# Substitutions in a minibinder for a Mesorhizobium DUF1629 protein

The target, a DUF1629 domain-containing protein from an unclassified Mesorhizobium: MQAAENTRTASPYQVGKSRKFFEFDSSLRGGKGHGVRIANKDALRTPGLITFAPPPEKGYGFAELPEKPQLVHYPKEGKMPRDLEILHGYLIVSERLKRVFEDVDAAGFEFVDCDFTLADGSQGPQYYLADVVRVLDAIDEGASKIRIKYERDYRKNEDVKIYSFLGPTSLVFRDQVVDGAHIFRTPYADNIFCDEVLKSACKVAGVTGPHFINVEKM

The starting binder, 63 residues long: MLDFFFIRMRFRLDRFLERFIRSINHDDDDDEKFSPGTFEWIFKKFFKLLEDLFEEFEEIFKQ

Modelled complex:
């Protein structure tokens, strides 16, 4: 039989449950999808930037918006939103899901209150724009099966690392880097990752829309 | 600045493609079931993503 060294006896610190991680996104399954638009999108753009984003050096999240986002449902374009949807690269979250996110890992998110108008002109349920703002260089590249590309940024005369998760992928995160975070991004793609704590909280709350893919076999 | 925007655009395209492939190949235990109309809806979303990226691209070059 294998020696004890090959069975890899964990230290007392590591005897507890190992953390499970998942890629977090909105599910593409199910019917027509949502029919929500941001009616005042053009008024919300940050001048000189692609989106409502803060200046590039800040990364993710929202600029100080000049007015409240106006969500509108168009039934011909799709259904009412689930608890989680994606629009223009941002999360759109219900009040229920926002509370789950805040209970689990408030510091990982930024939220913006929205107005929501239904097709008949009446007020819809409360929804928020949200973004995951924590970025951690947490993927253990040596322990992972991951495609890494380097592309030259000729203006800065430096290479830019980019992760690709196309094809068979298996990710191992460095526990010390992740630490107490339950949701985060990587610096080399805009993918979102979460742990079992966030996934379980979503399931217990009965929220719809999230898609969780175990990173051990993507 | 421009290189930064191209990298962001690439991230959004890659993430959508990954999401599409994962939606076909993985059964997630708690998501809505895959339905016959799902491909039409997914293609509409992909087209809308392309429209959004094109609009963002135009705005960058108007600045």
């Amino acid at each position: 039989m294998q020696a004890a060294e090959n069975t890899r006896t964990a230290s007392p610190y590591q005897v507890g449950k190992s953390r499970k991680f998942f890629e977090f996104d909105s599910s593409l399954r199910g019917g027509k999808g949502h029919g929500v638009r941001i009616a005042n999108k053009d008024a919300l753009r940050t001048p000189g930037l692609i989106t409502f984003a803060p200046p590039p050096e800040k990364g993710y999240g929202f600029a100080e918006l000049p007015e409240k986002p106006q969500l509108v449902h168009y039934p011909k374009e799709g259904k009412m939103p689930r608890d989680l949807e994606i629009l223009h690269g941002y999360l759109i979250v219900s009040e229920r899901l926002k509370r789950v996110f805040e209970d689990v890992d408030a510091a990982g998110f930024e939220f913006v209150d929205c107005d929501f108008t239904l097709a008949d002109g009446s007020q819809g349920p409360q929804y928020y724009l949200a973004d995951v703002v924590r970025v951690l260089d947490a993927i253990d590249e040596g322990a992972s099966k991951i495609r890494i590309k380097y592309e030259r940024d000729y203006r800065k005369n430096e290479d830019v690392k980019i992760y690709s998760f196309l094809g068979p992928t298996s990710l191992v995160f460095r526990d010390q880097v992740v630490d107490g975070a339950h949701i985060f991004r990587t610096p080399y793609a805009d993918n979102i990752f979460c742990d079992e704590v966030l996934k379980s909280a979503c399931k217990v709350a009965g929220v719809t829309g999230p898609h969780f893919i175990n990173v051990e076999k993507m | 600045m421009l290189d930064f925007f191209f990298i962001r655009m690439r991230f959004r395209l890659d993430r959508f493609l990954e999401r599409f492939i994962r939606s076909i190949n993985h059964d997630d235990d708690d998501d809505e079931k895959f339905s016959p109309g799902t491909f039409e809806w997914i293609f509409k979303k992909f087209f809308k993503l392309l429209e959004d990226l094109f609009e963002e691209f135009e705005e960058i070059f108007k600045q």

The binder has two helices joined by a loop. The first helix stretches from target Ile50 and Pro56, past Tyr188 and the acidic Asp190 and Asp25, to Phe165 and Met218. The loop and the start of the second helix meet a target loop spanning Leu28 to Gly33, and the far end of that helix approaches target Lys41.

Every structure and binding outcome here is predicted by computation rather than measured. Each design is built on the baseline, the best design so far, and compared with it.

## Design 1: Arg12Lys and Glu32Lys

Problem: Arg12, in the binder's first helix, grazes target His88, Gly89 and Asp190, while Glu32, in its loop, rests against target Arg29 and Gly30. What happens when both become lysine?

Solution: Computed binding holds about level, and the baseline stays. Lys12 grazes the same residues, and Lys32 makes a backbone hydrogen bond with target Arg29, a contact that probably depends little on side-chain charge.

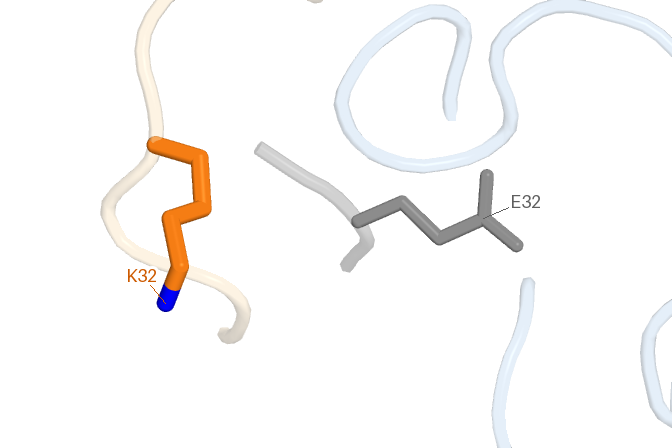
Glu32Lys, with the old binder overlaid on the new pose, the old side chain gray and the new orange; target residues, blue in other close-ups, are too distant to appear. Dashes in these pictures mark polar contacts in a single prediction; a bond that most other predictions lack is treated as absent in the text.

## Design 2: Glu32Asp

Problem: Binder Glu32 lies against target Arg29 and Gly30. Does shortening it to aspartate matter?

Solution: Computed binding is essentially unchanged, so the substitution is not kept. Asp32 reaches the same target residues, suggesting that glutamate's extra carbon adds little.

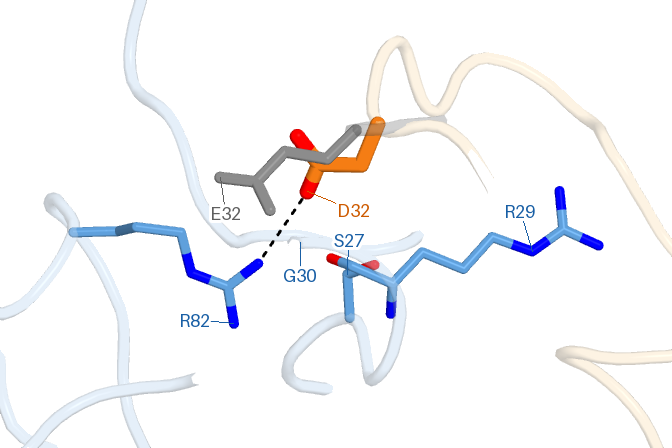
Glu32Asp beside target Ser27, Arg29, Gly30 and Arg82.

## Design 3: Phe4Ile

Problem: Phe4, early in the binder's first helix, leans on target Pro56. How does a branched isoleucine compare with the ring?

Solution: Computed binding stays about the same, and Phe4 remains. Ile4 also touches target Pro56, so either nonpolar side chain seems able to supply this contact.

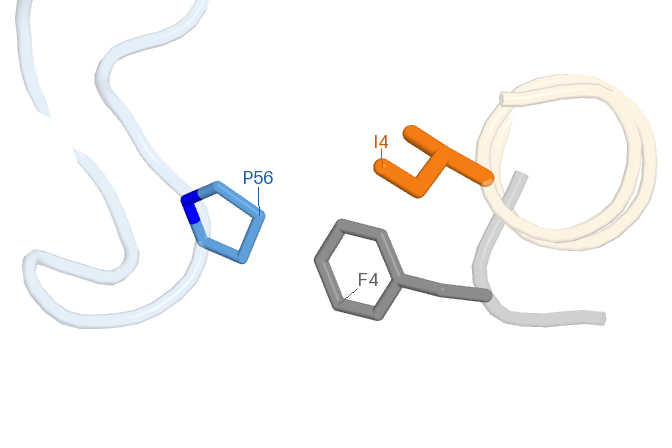
Phe4Ile next to target Pro56.

## Design 4: Arg12Tyr and Glu32Tyr

Problem: Binder Arg12 skims target His88, Gly89 and Asp190, and binder Glu32 meets target Arg29 and Gly30. What follows from tyrosine at both positions?

Solution: Computed binding goes down, and the pair is dropped. The binder cannot be placed reliably, so there are no contacts to explain the loss or assign it to either tyrosine.

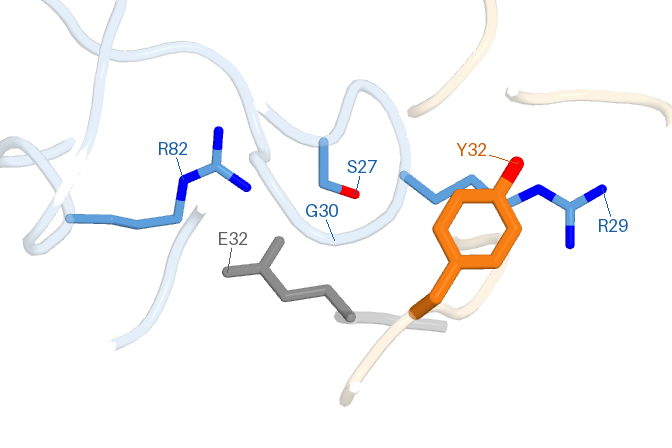
Glu32Tyr with target Ser27, Arg29, Gly30 and Arg82.

## Design 5: Trp41His

Problem: Trp41, in the binder's second helix, covers target Leu28, Gly31, Lys32 and Gly33. What does a smaller, more polar histidine do?

Solution: Computed binding goes up sharply, making this the baseline. His41 touches only target Gly31 and Lys32. Elsewhere, binder Met9 reaches target Ile50, and binder Arg12 meets target Gly89 and hydrogen bonds to the His88 backbone, although binder Arg19 leaves target Ser26. A smaller ring may fit this glycine-rich loop more easily, letting the helices settle.

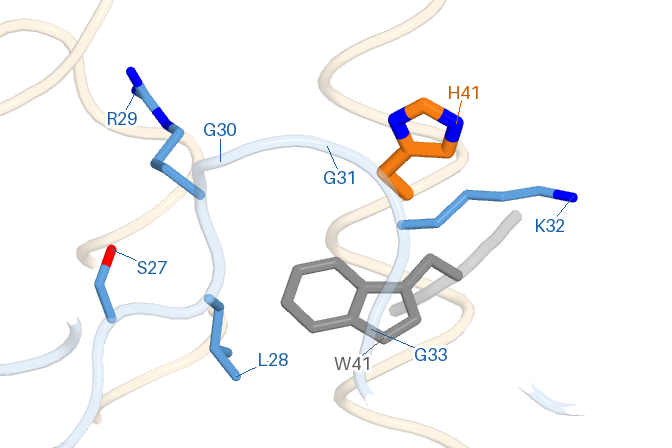
Trp41His along target residues Ser27 to Gly33.

## Design 6: Ile7Phe and Gln63Met

Problem: Neither Ile7, in the binder's first helix, nor its terminal Gln63 touches the target consistently in this baseline. What comes of phenylalanine and methionine there?

Solution: Computed binding goes down a long way, and neither is kept. Phe7 contacts target Val160 and Ile162, and Met63 contacts target Gly48. However, binder Arg8 and Met9 lose target Ile50, and binder Arg12 loses its bond to target His88. The new packing may displace more useful contacts, though neither substitution can be singled out.

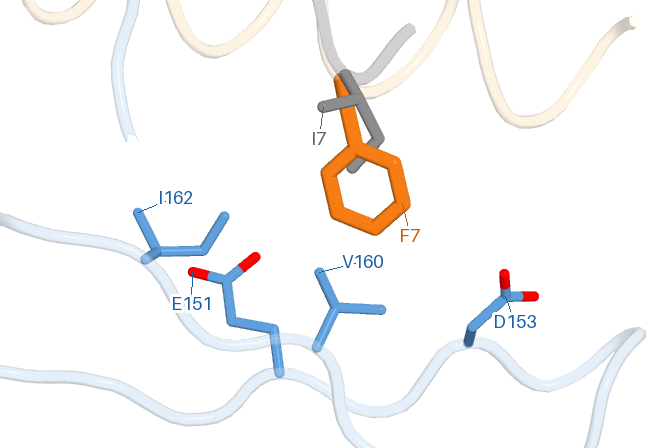
Ile7Phe among target Glu151, Asp153, Val160 and Ile162.

## Design 7: Arg15His

Problem: Arg15, midway along the binder's first helix, forms salt bridges with target Asp25 and Asp190 but sits near the target's positive Arg185. How does histidine fare?

Solution: Computed binding goes down, so Arg15 stays. His15 hydrogen bonds to target Glu23, Asp25 and Asp190 and touches Asn191. Being mostly uncharged, histidine probably complements this acidic patch less well than arginine.

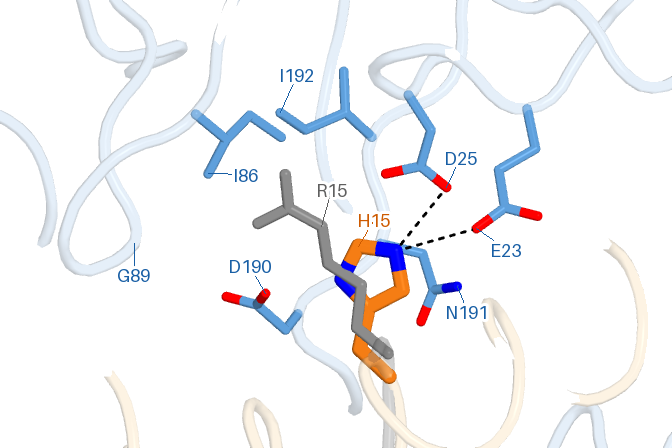
Arg15His with nearby target residues, including Glu23, Asp25, Asp190 and Asn191.

## Design 8: Phe4Tyr and Gly37Asp

Problem: Binder Phe4 rests on target Pro56, while Gly37, in the binder's second helix, has no lasting target partner. What is the effect of tyrosine and aspartate, respectively?

Solution: Computed binding goes up, and both join His41 in the baseline. Tyr4 keeps the Pro56 contact and hydrogen bonds to the backbone of target Gly59, while Asp37 still has no regular partner. The added hydroxyl may anchor the first helix, or replacing flexible glycine may steady the second; their contributions cannot be separated.

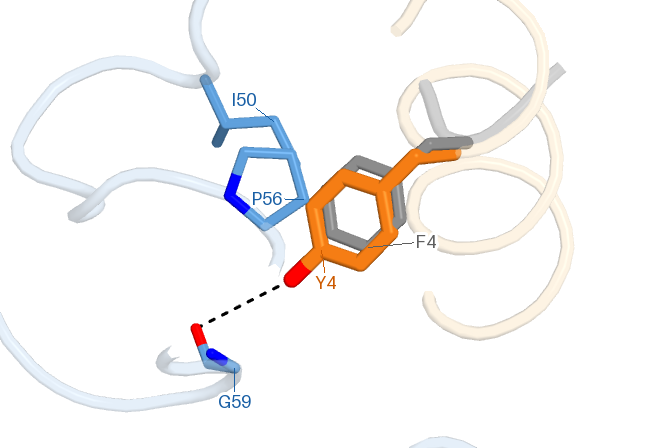
Phe4Tyr beside target Ile50, Pro56 and Gly59.

## Design 9: Asp29Gly

Problem: Asp29, in the binder's loop, only brushes target Lys203. What happens when its side chain is removed?

Solution: Computed binding goes down, leaving the baseline in place. Gly29 makes no persistent contact. Despite some gains elsewhere, binder Ile42 loses target Arg29, and binder Lys45 loses its hydrogen bonds to the target backbone at Leu28 and Arg29. A more flexible loop may unsettle the neighboring helix.

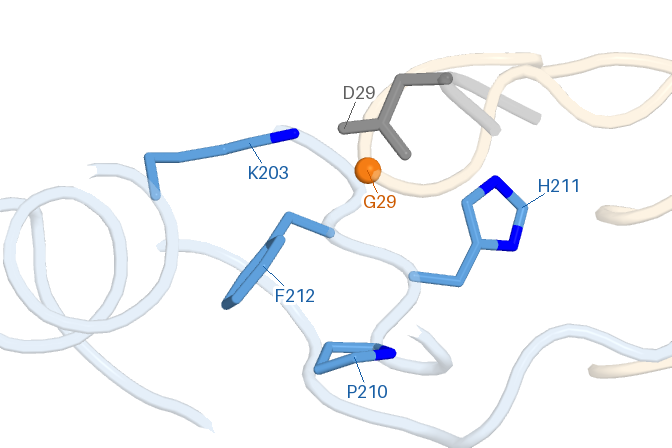
Asp29Gly, with the old binder overlaid on the new pose, near target Lys203, Pro210, His211 and Phe212.

## Design 10: Glu59Asp

Problem: Glu59, late in the binder's second helix, forms a salt bridge with target Arg45, close to the target's negative Asp42. Does a shorter acid change anything?

Solution: Computed binding hardly moves, and Glu59 is retained. Asp59 pairs with target Arg45 and also Lys41, so this basic patch appears to accept either acid.

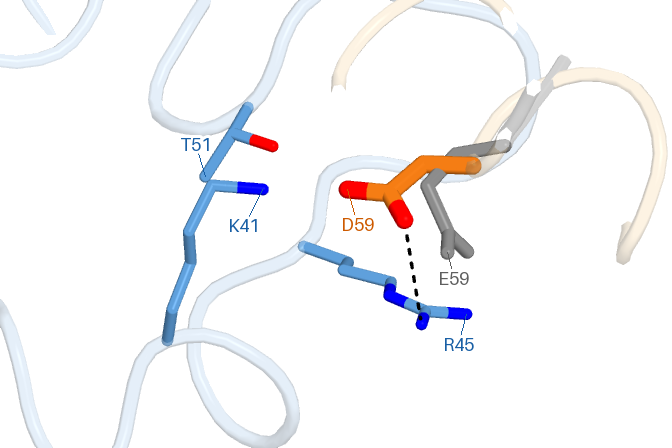
Glu59Asp with target Lys41, Arg45 and Thr51.

## Design 11: Thr38Gln

Problem: Thr38, early in the binder's second helix, sits against target Arg29. What does the longer glutamine do?

Solution: Computed binding goes down steeply, and Thr38 stays. Gln38 still touches target Arg29, which gains a salt bridge to binder Asp27 but loses binder Ile42. Binder His41 also leaves target Gly31, and binder Arg15 loses its salt bridge to target Asp190. The extra length may disturb how both helices sit.

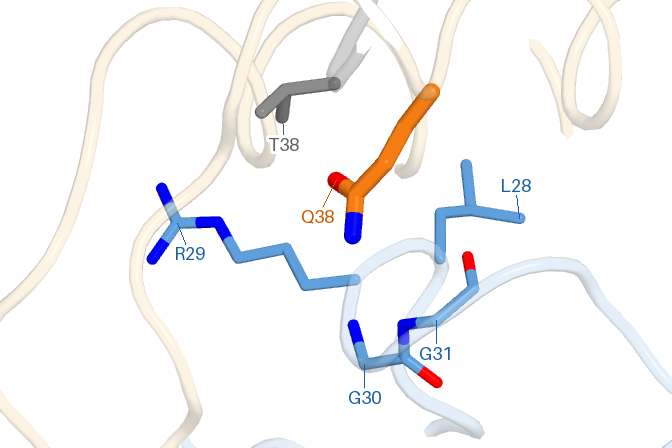
Thr38Gln beside target Leu28, Arg29, Gly30 and Gly31.

## Design 12: Arg22Lys

Problem: Arg22, late in the binder's first helix, hydrogen bonds to the backbone of target Phe165 and lies against Ile213 and Met218. How does lysine compare?

Solution: With lysine, computed binding goes down, so arginine remains. Lys22 keeps the same contacts, leaving no clear local explanation. Farther away, the binder's loop gains salt bridges, but its Ile42 and Lys45 lose contacts around target Leu28 and Arg29, which may matter more.

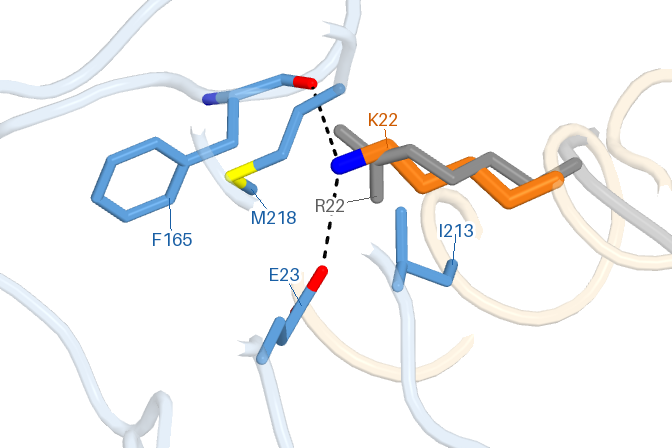
Arg22Lys among target Glu23, Phe165, Ile213 and Met218.

## Design 13: Asp14Glu and Arg19Lys

Problem: In the binder's first helix, Asp14 has no consistent target contact. Arg19 forms salt bridges with target Glu23 and Asp25, touches Leu28 and hydrogen bonds to His211. What do these charge-preserving substitutions do?

Solution: Computed binding goes down, and both are discarded. Glu14 engages target Lys149, Ser164 and Leu166. Lys19 keeps target Asp25 and Leu28 and gains Ser26, but loses Glu23 and His211. The binder moves, and its N-terminal end gives up contacts with target Pro56 and Ile50. That movement may explain the loss, and either substitution could cause it.

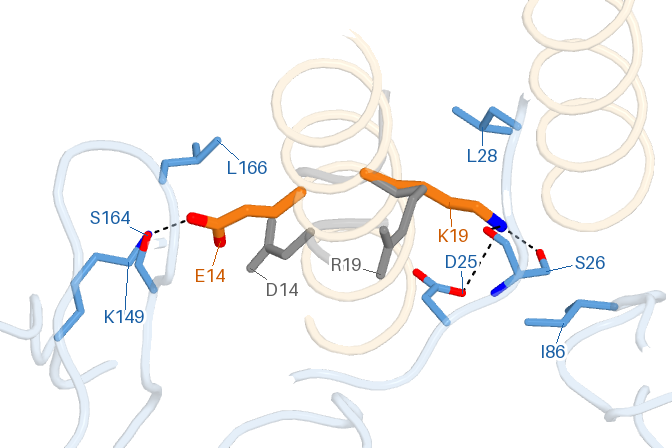
Arg19Lys and Asp14Glu with target residues including Asp25, Ser26, Leu28, Lys149, Ser164 and Leu166.

## Design 14: Arg10Lys and Phe11Val

Problem: In the binder's first helix, Arg10 pairs with target Glu151 near Lys149, and Phe11 nestles among target Ile162, Tyr188, Ala189 and Asp190. What happens with lysine and valine in their places?

Solution: Computed binding goes down by a wide margin, and the baseline stands. Lys10 keeps the salt bridge, but Val11 reaches only target Ile162, and the binder changes position. Loss of the ring's broad packing is a plausible cause, although Phe11Val is not tested alone.

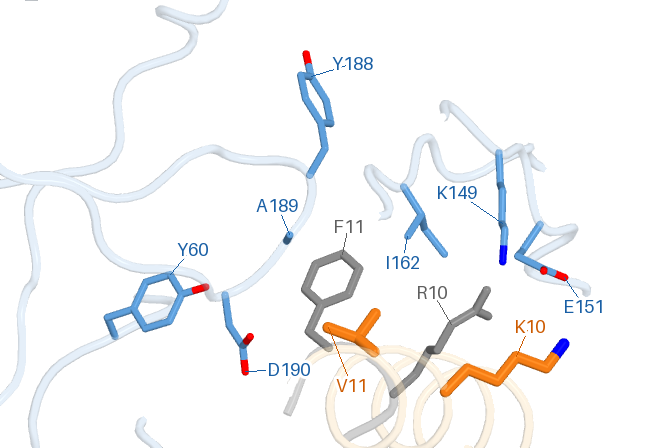
Phe11Val and Arg10Lys with target residues including Glu151, Ile162, Tyr188, Ala189 and Asp190.

## Design 15: Glu32Gln

Problem: In this baseline, binder Glu32 hydrogen bonds to the backbone of target Gly30. What results from turning its acid into an amide?

Solution: Computed binding goes down, and Glu32 stays. Gln32 keeps that bond and adds contacts with target Arg29 and Gly30, so the contacts do not explain the decline. Lost negative charge is also a doubtful explanation, since lysine is tolerated here alongside Arg12Lys in the starting binder.

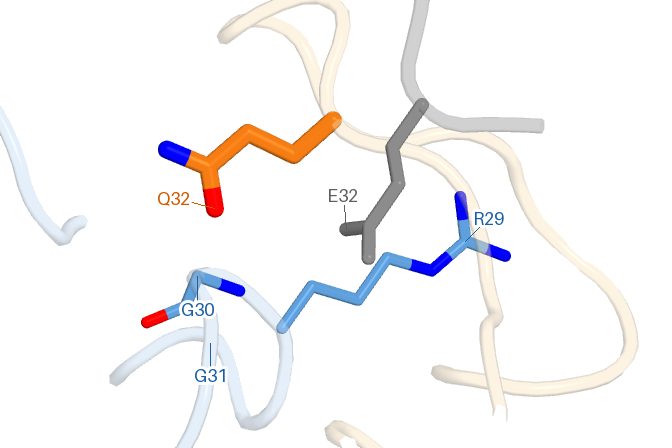
Glu32Gln beside target Arg29, Gly30 and Gly31.

## What this target wants from a binder

The best overall is design 8, carrying Phe4Tyr, Gly37Asp and Trp41His. Its computed binding is far above that of the starting binder, and its interface is predicted with confidence.

Its sequence: MLDYFFIRMRFRLDRFLERFIRSINHDDDDDEKFSPDTFEHIFKKFFKLLEDLFEEFEEIFKQ

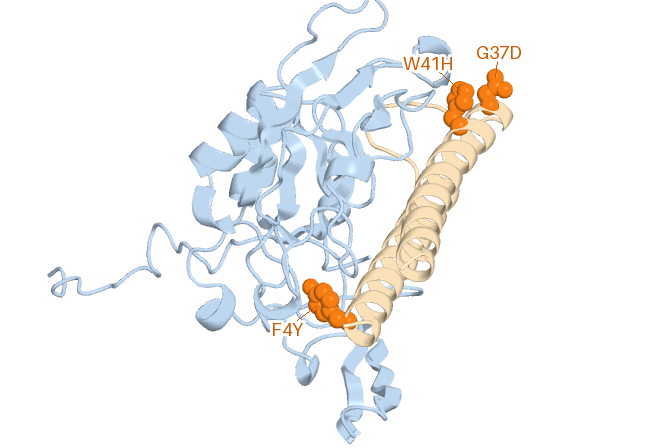
The final complex, with the target pale blue, the binder pale orange and the Phe4Tyr, Gly37Asp and Trp41His side chains as orange spheres.

Along the binder's first helix, the predictions favor arginine at position 15, facing target Asp25 and Asp190, and at 22, beside target Phe165. Paired substitutions suggest, less firmly, keeping Arg19 near the same acidic patch and a broad nonpolar ring at 11 against target Ile162 and Tyr188. Position 4 accepts phenylalanine or isoleucine against target Pro56, while tyrosine together with binder Asp37 does better.

In the second helix, the predictions favor histidine over tryptophan at 41 and compact threonine over glutamine at 38. These sit on the target's Leu28 to Gly33 loop alongside binder Ile42 and Lys45. Acids at binder positions 55, 56 and 59 face target Lys41 and Arg45, with either length tolerated at 59.

The predictions disfavor glycine at binder position 29, glutamine at 32, paired tyrosines at 12 and 32, and Ile7Phe with Gln63Met. Above all, they favor preserving the contacts around target Ile50 and Arg29, because designs that give these up tend to lose computed binding even when they gain contacts elsewhere.